Our target is a bacterial enzyme, 2,3,4,5-tetrahydropyridine-2,6-dicarboxylate N-acetyltransferase, with this sequence: MVHADPGVPCVIGRRVTVGHRAILHGCIVEDDCLIGMGAILLNGVRVGSGSVVGAGAMLTEGTEVPPDSLVLGVPGKVVRQVDEAMRGRIDHAWRHYVEEARRHRDGDFPIAPPTMKG

Our starting binder is a nanobody: QVQLQESGGGLVQAGESLRLSCAASGGTSGIVQMGWFRQAPGKEREFVASINWDDGRSYAMDFVKGRFTISRDNSKNTLYLQMNSLKPEDTAVYYCAAIDPDNLSDPLDVYSYWGQGTQVTVSS

The site runs from the target's Arg21 and Met37, across the small loop residues Gly38, Ala55 and Gly56, to a largely nonpolar stretch from Leu72 to Pro75. Beyond lie Val79 and Arg80 on a strand, and Met86 and Arg89 on a helix. The nanobody meets this surface with its framework and all three CDR loops. Numbering is sequential along each chain, with no antibody scheme, and every mutation is in the binder.

Every structure and every effect on binding here is computed, and none is measured.

## Positions 52 and 106

We begin with serine in place of Asn52 and glutamate in place of Asp106. Asn52, in CDR2, hydrogen-bonds to the backbone of the target's Val74, while Asp106, in CDR3, has no lasting contact. Predicted binding goes sharply down. No reliable pose emerges, so we can only suspect that serine is too short to keep that bond.

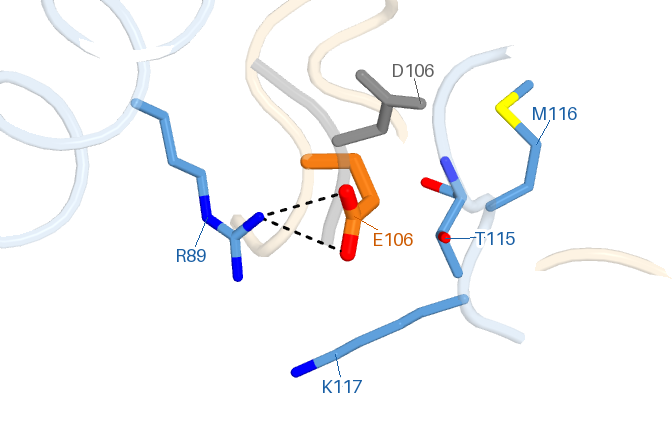
Glutamate in place of Asp106 near the target's Arg89 and Met116, with the old side chain gray, the new one orange and the target's residues blue. In every panel, a dashed line is a polar contact in that particular model; the discussion ignores those that don't recur across predictions.

## Positions 104 and 110

Next come methionine in place of Leu104 and lysine in place of Val110, both in CDR3. Leu104 rests on the target's Met86 and makes a backbone hydrogen bond to its Arg89; Val110 lies against the target's Gly54. With these introduced, the modelled complex is weaker. Its arrangement is uncertain, but a long, charged lysine may fit poorly where valine sits close to the target's backbone.

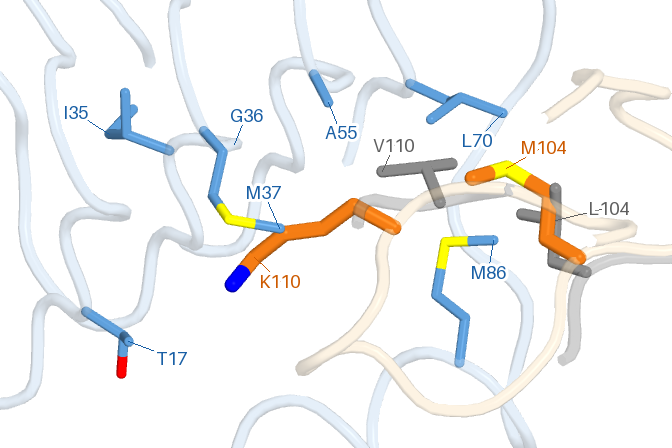
Lysine in place of Val110 and methionine in place of Leu104, with the target's Met37, Ala55, Leu70 and Met86.

## Positions 58 and 107

Now take asparagine in place of Ser58, which grazes the target's Val74, and glutamate in place of Pro107, which leans on the target's Arg89. According to the prediction, this variant binds better than the starting design, and we carry both mutations forward.

Asn58 remains peripheral, while Glu107 makes a backbone hydrogen bond to that arginine. The binder's Gln33 gains a bond to the target's Gly56 backbone and Asn52 settles against the target's Val74, though Leu104 leaves the target's Met86. Removing proline may let CDR3 reseat, but we cannot separate the two mutations.

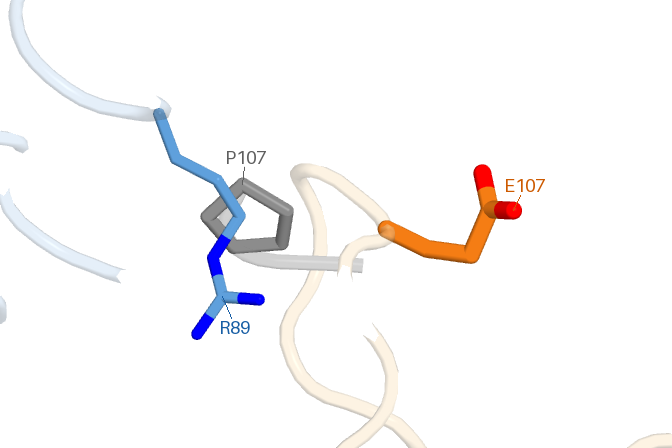
Glutamate in place of Pro107 beside the target's Arg89, with the earlier binder superposed on the new pose.

## Positions 52 and 109

Here we have isoleucine in place of Asn52, the partner of the target's Val74, and glutamate in place of Asp109, which skims the target's Met37 and Ala55. The computed effect on binding is steeply downward, and the binder finds no dependable placement. Isoleucine's side chain cannot hydrogen-bond to a backbone, which is one plausible cause.

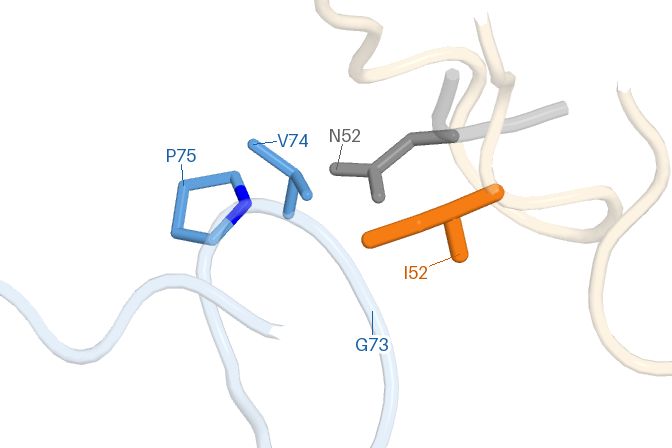
Isoleucine in place of Asn52, with the target's Gly73, Val74 and Pro75.

## Positions 52 and 101

This variant has aspartate in place of Asn52, again at the target's Val74, and phenylalanine in place of Pro101. That CDR3 proline touches the target's Leu72 and bonds through backbone to its Arg80. With the pair, the predicted complex is much weaker, and the pose is unresolved. Aspartate keeps asparagine's shape but lacks its hydrogen-bond donor. All three replacements hint that the amide matters, although each comes with another mutation.

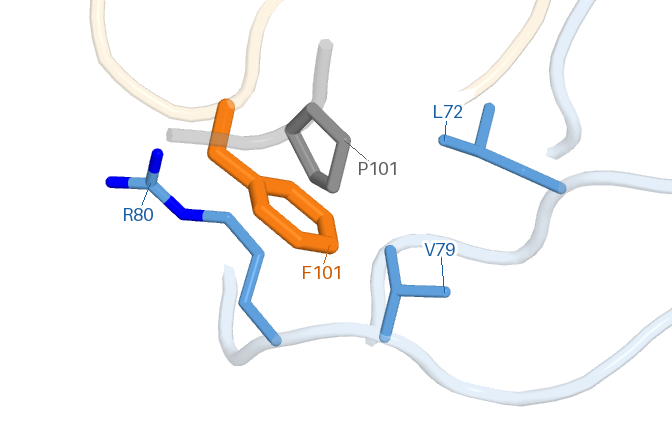
Phenylalanine in place of Pro101, with the target's Leu72, Val79 and Arg80.

## Positions 50, 57 and 111

Consider tyrosine in place of Ser50, isoleucine in place of Arg57 and glutamate in place of Tyr111. The old residues respectively bond to the target's Gly56 backbone, lie along its Pro75 and cover its Ala55. The prediction puts this variant far below the best design so far, without a trustworthy pose. Crowding at position 50 or a charge beside nonpolar alanine could each be responsible.

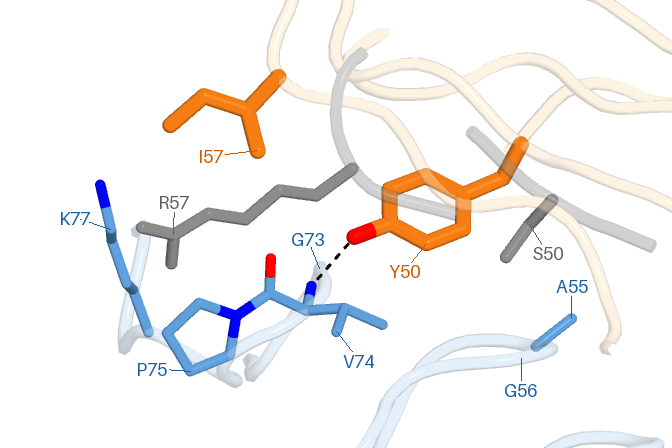
Tyrosine in place of Ser50 and isoleucine in place of Arg57, with the target's Ala55, Gly56 and Pro75.

## Positions 57, 105 and 109

Next are proline in place of Arg57, proline in place of Ser105 and valine in place of Asp109. On the target, Arg57 contacts Pro75, Ser105 makes a backbone bond to Arg89, and Asp109 brushes Met37 and Ala55. Expected binding falls a long way. We have no credible structure to inspect, but proline restricts the backbone and removes its NH, so either loop could be distorted.

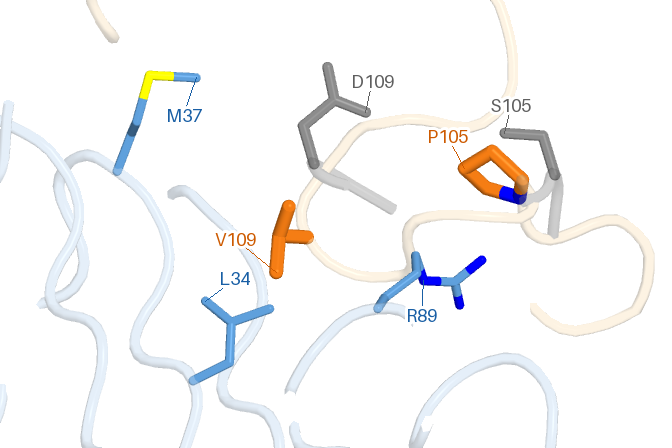
Valine in place of Asp109 and proline in place of Ser105, overlaid on the earlier pose with the target's Leu34, Met37 and Arg89.

## Positions 59 and 101

Now we try histidine in place of Tyr59 and leucine in place of Pro101. Tyr59, in CDR2, bonds to the target's backbone at Gly38 and Gly56 and lies across its Ile40, Met58 and Val74. Pro101 still meets the target's Leu72 and Arg80. When these go in, the modelled complex is tighter, and this becomes the best design so far.

His59 keeps much of the packing but loses the hydrogen bonds, and the binder's Gln33 and Ser50 lose theirs too. Leu101 retains its backbone bond and reaches the target's Val79. The binder's Phe47, Leu104 and Asp106 gain contacts with the target's Ala55, Arg80 and Arg89, respectively. Improved packing may outweigh the lost bonds.

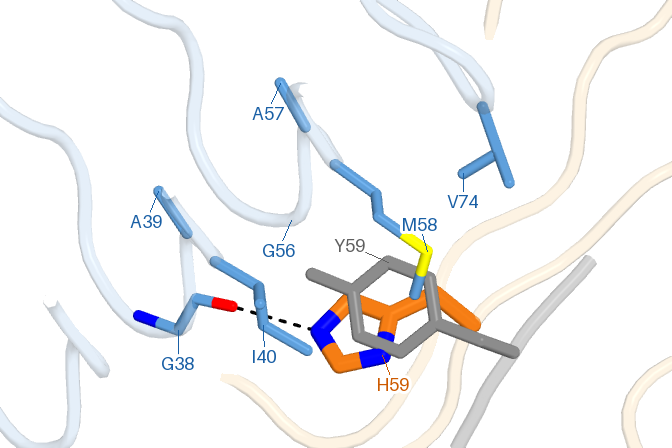
Histidine in place of Tyr59, with the target's Gly38, Ile40, Gly56, Met58 and Val74.

## Positions 50, 105 and 106

Take glycine in place of Ser50, asparagine in place of Ser105 and valine in place of Asp106. Ser50 now only skirts the target's Ala55 and Gly56, and Ser105 its Arg89, while Asp106 holds that arginine through a salt bridge and a backbone bond. This variant is predicted to bind better than the best design so far, so all three mutations stay.

Gly50 and Asn105 make no persistent contact. Val106 packs against the target's Met86 and Arg89, and the binder's Gln33 recovers its bond to the target's Gly73 backbone. Methionine and the stem of arginine offer a greasy surface, which may reward valine more than an exposed salt bridge rewards aspartate. The credit, though, belongs to the trio.

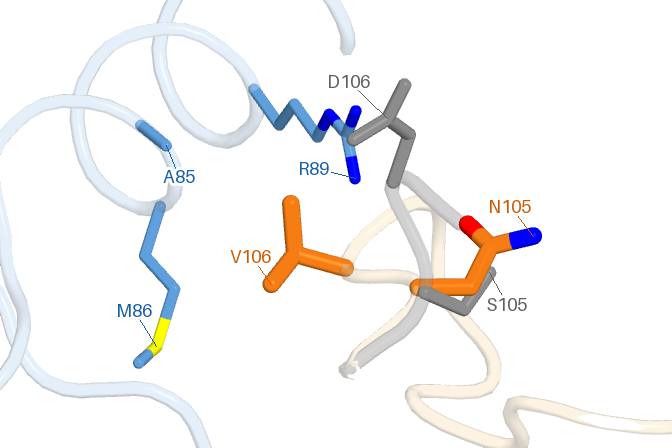
Valine in place of Asp106 and asparagine in place of Ser105, with the target's Ala85, Met86 and Arg89 and the earlier binder superposed.

## Positions 108 and 111

Here are methionine in place of Leu108, which now has no regular partner, and glutamate in place of Tyr111, which covers the target's Ala55. Predicted binding drops steeply. The binder adopts a different pose, in which neither new residue holds on to the target. Losing the ring over alanine seems the likelier cause.

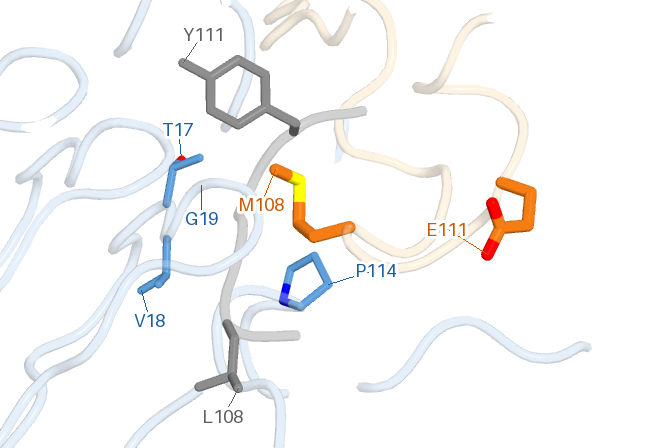
Methionine in place of Leu108 and glutamate in place of Tyr111, with the target's Thr17, Val18, Gly19 and Pro114 and the earlier binder superposed.

## Positions 101 and 107

We turn to aspartate in place of Leu101, which engages the target's Val79 and Arg80, and lysine in place of Glu107, now only glancing off the target's Arg89. With these, the computed complex is far weaker. Asp101 keeps the backbone bond but gives up the valine contact. Lys107 stays marginal, yet brings positive charge near an arginine, so both may contribute.

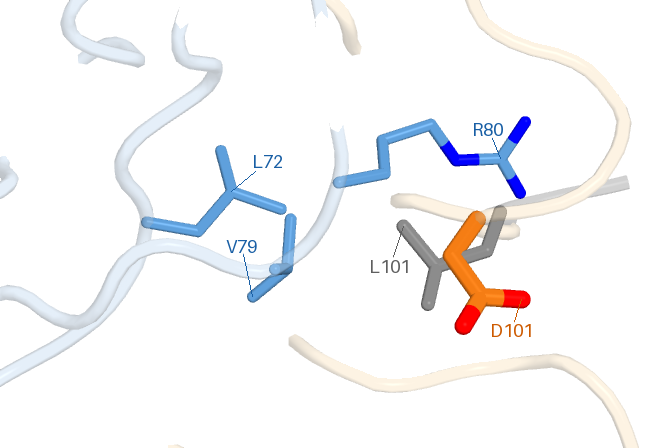
Aspartate in place of Leu101, with the target's Leu72, Val79 and Arg80.

## Positions 109 and 111

This pair is asparagine in place of Asp109, which sits against the target's Met37, and leucine in place of Tyr111, over its Ala55. According to the prediction, binding is much worse than for the best design so far. Both new residues keep those partners, so their own contacts don't explain it. Elsewhere the binder's Phe37, Phe47 and Leu104 lose contacts with the target's Ala55, Met37 and Arg80, respectively, suggesting a wider loosening.

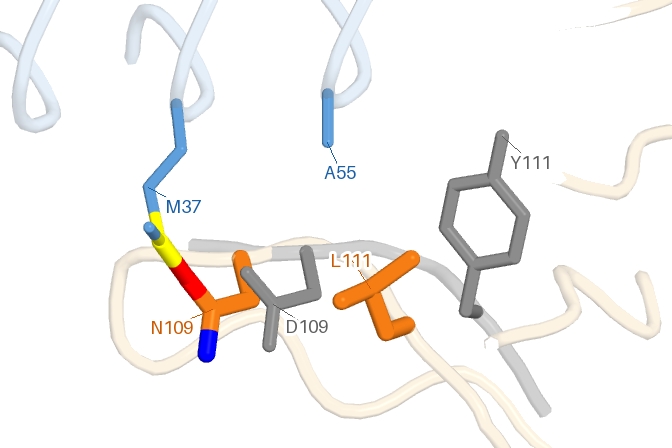
Asparagine in place of Asp109 and leucine in place of Tyr111, with the target's Met37 and Ala55.

## Positions 101 and 105

Now comes phenylalanine in place of Leu101, at the target's Val79 and Arg80, with arginine in place of Asn105, which stands clear of the target. The predicted direction is downward. Phe101 touches both target residues but loses the backbone bond, perhaps because its bulk displaces the loop. Arg105 just reaches the target's Arg89, a potentially repulsive pairing.

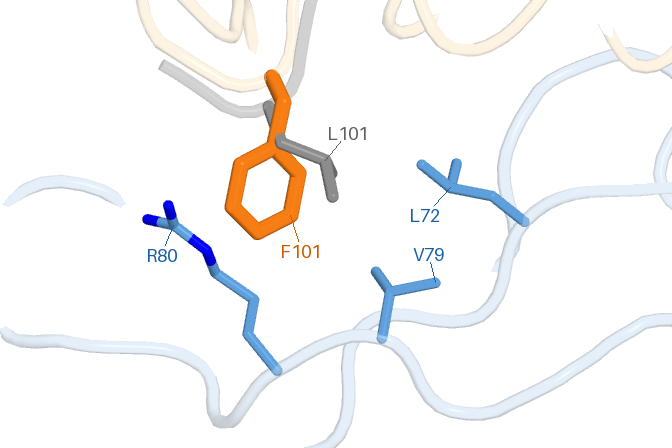
Phenylalanine in place of Leu101, with the target's Leu72, Val79 and Arg80.

## Positions 101, 104 and 108

Next we have alanine in place of Leu101, phenylalanine in place of Leu104 and valine in place of Leu108. The first leucine meets the target's Val79 and Arg80, the second its Arg80, and the third nothing consistently. Once these are introduced, the modelled complex is much weaker.

Ala101 keeps the backbone bond but falls short of the valine. Phe104 moves onto the target's Leu70 and Met86, the binder's Val106 loses that methionine, and Val108 stays free. The ring may be displacing a useful neighbour.

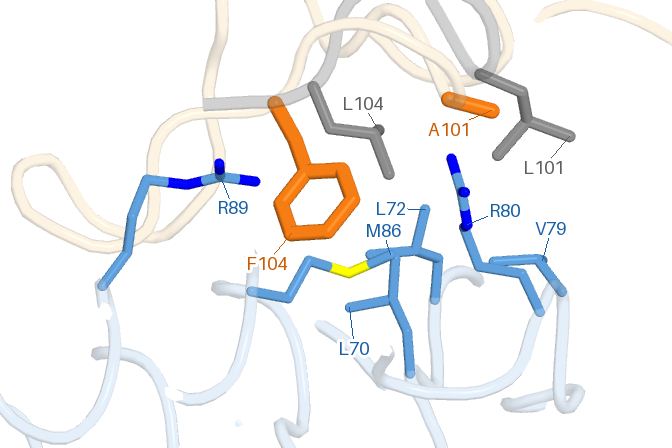
Phenylalanine in place of Leu104 and alanine in place of Leu101, with the target's Leu70, Val79, Arg80 and Met86.

## Positions 59 and 107

Two starting residues return: tyrosine in place of His59 and proline in place of Glu107. His59 now bonds to the target's Gly56 backbone and touches its Met58 and Val74, while Glu107 grazes its Arg89. The prediction places this variant well below the best design so far.

Tyr59 adds packing on the target's Ile40 but lacks the hydrogen bond, and Pro107 rests on the arginine again. The binder's Arg45 and Trp114 also reach the target's Met116. Added contacts evidently need not help; a stiffer CDR3 or a bulkier ring may be the cost.

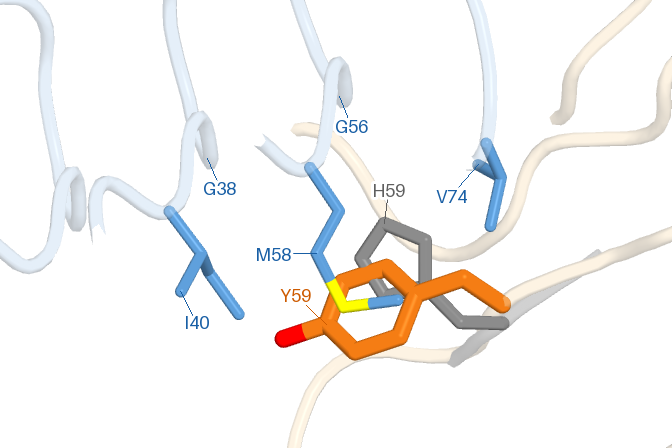
Tyrosine in place of His59, with the target's Ile40, Gly56, Met58 and Val74.

## Positions 106 and 108

Consider threonine in place of Val106, which lies on the target's Met86 and Arg89, and glycine in place of the unengaged Leu108. Predicted binding is essentially level, and we keep the existing design. Threonine has valine's branched shape and makes the same contacts, while Gly108 makes none. Shape probably matters at position 106, and the side chain at 108 looks dispensable.

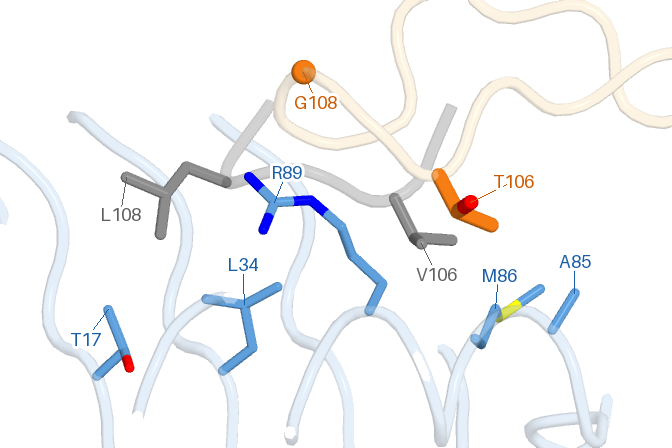
Threonine in place of Val106 and glycine in place of Leu108, with the target's Thr17, Leu34, Met86 and Arg89.

## Positions 33 and 59

Here we take valine in place of Gln33, in CDR1, and tyrosine in place of His59. The old residues bond to the target's backbone at Gly73 and Gly56, respectively. With both mutations, the predicted complex is far weaker.

Val33 only brushes the target's Leu72 and Gly73, and the binder's Leu104 slips off the target's Arg80. Tyr59 regains its broad packing and its bonds to the target's Gly38 and Gly56. Its contacts therefore don't explain the drop, and the lost glutamine bond is a reasonable suspect.

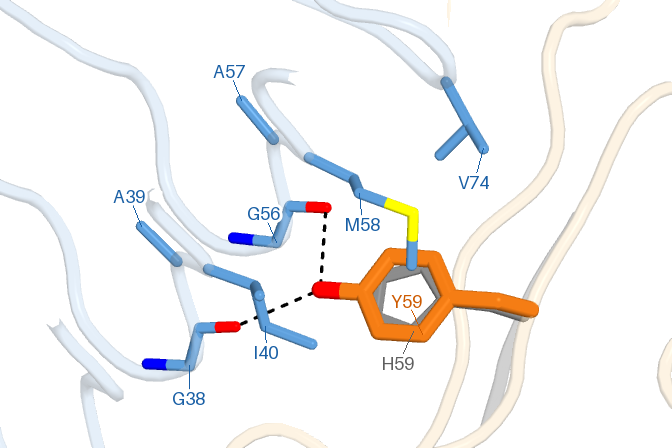
Tyrosine in place of His59, with the target's Gly38, Ile40, Gly56, Met58 and Val74.

## What this target wants

The best design overall carries Gly50, Asn58, His59, Leu101, Asn105, Val106 and Glu107. It is predicted to bind far better than the start, with a confidently modelled interface.

Its sequence is: QVQLQESGGGLVQAGESLRLSCAASGGTSGIVQMGWFRQAPGKEREFVAGINWDDGRNHAMDFVKGRFTISRDNSKNTLYLQMNSLKPEDTAVYYCAAIDLDNLNVELDVYSYWGQGTQVTVSS

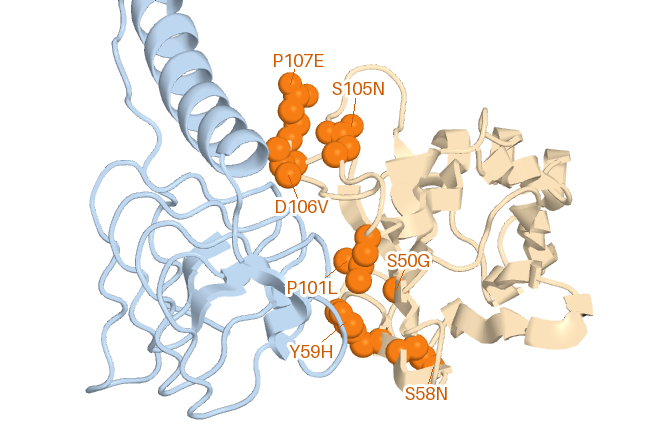
The final complex, with the target pale blue, the binder pale orange and the side chains that differ from the start as orange spheres.

Because the mutations always come in groups, our advice for any one position is an inference. The predictions favor polar side chains facing the target's exposed backbone: Gln33 at Gly73, Asn52 at Val74 and His59 at Gly56. They favor keeping the binder's aromatic Phe37, Phe47 and Tyr111 over the target's Met37 and Ala55 patch, with Asp109 alongside. The binder's Glu46 and Phe63 at the target's Arg21, and Ile99 at its Leu72, also carry the interface, though they and the two phenylalanines over the patch are never varied.

In CDR3, the predictions favor medium-sized side chains: leucine at 101 for the target's Val79, leucine at 104 for its Arg80, and valine or threonine at 106 for its Met86 and Arg89. Position 108 appears tolerant. They disfavor variants that replace Asn52, Arg57 or Tyr111, put a tiny, charged or aromatic residue at 101, or bring positive charge or new prolines near the target's Arg89.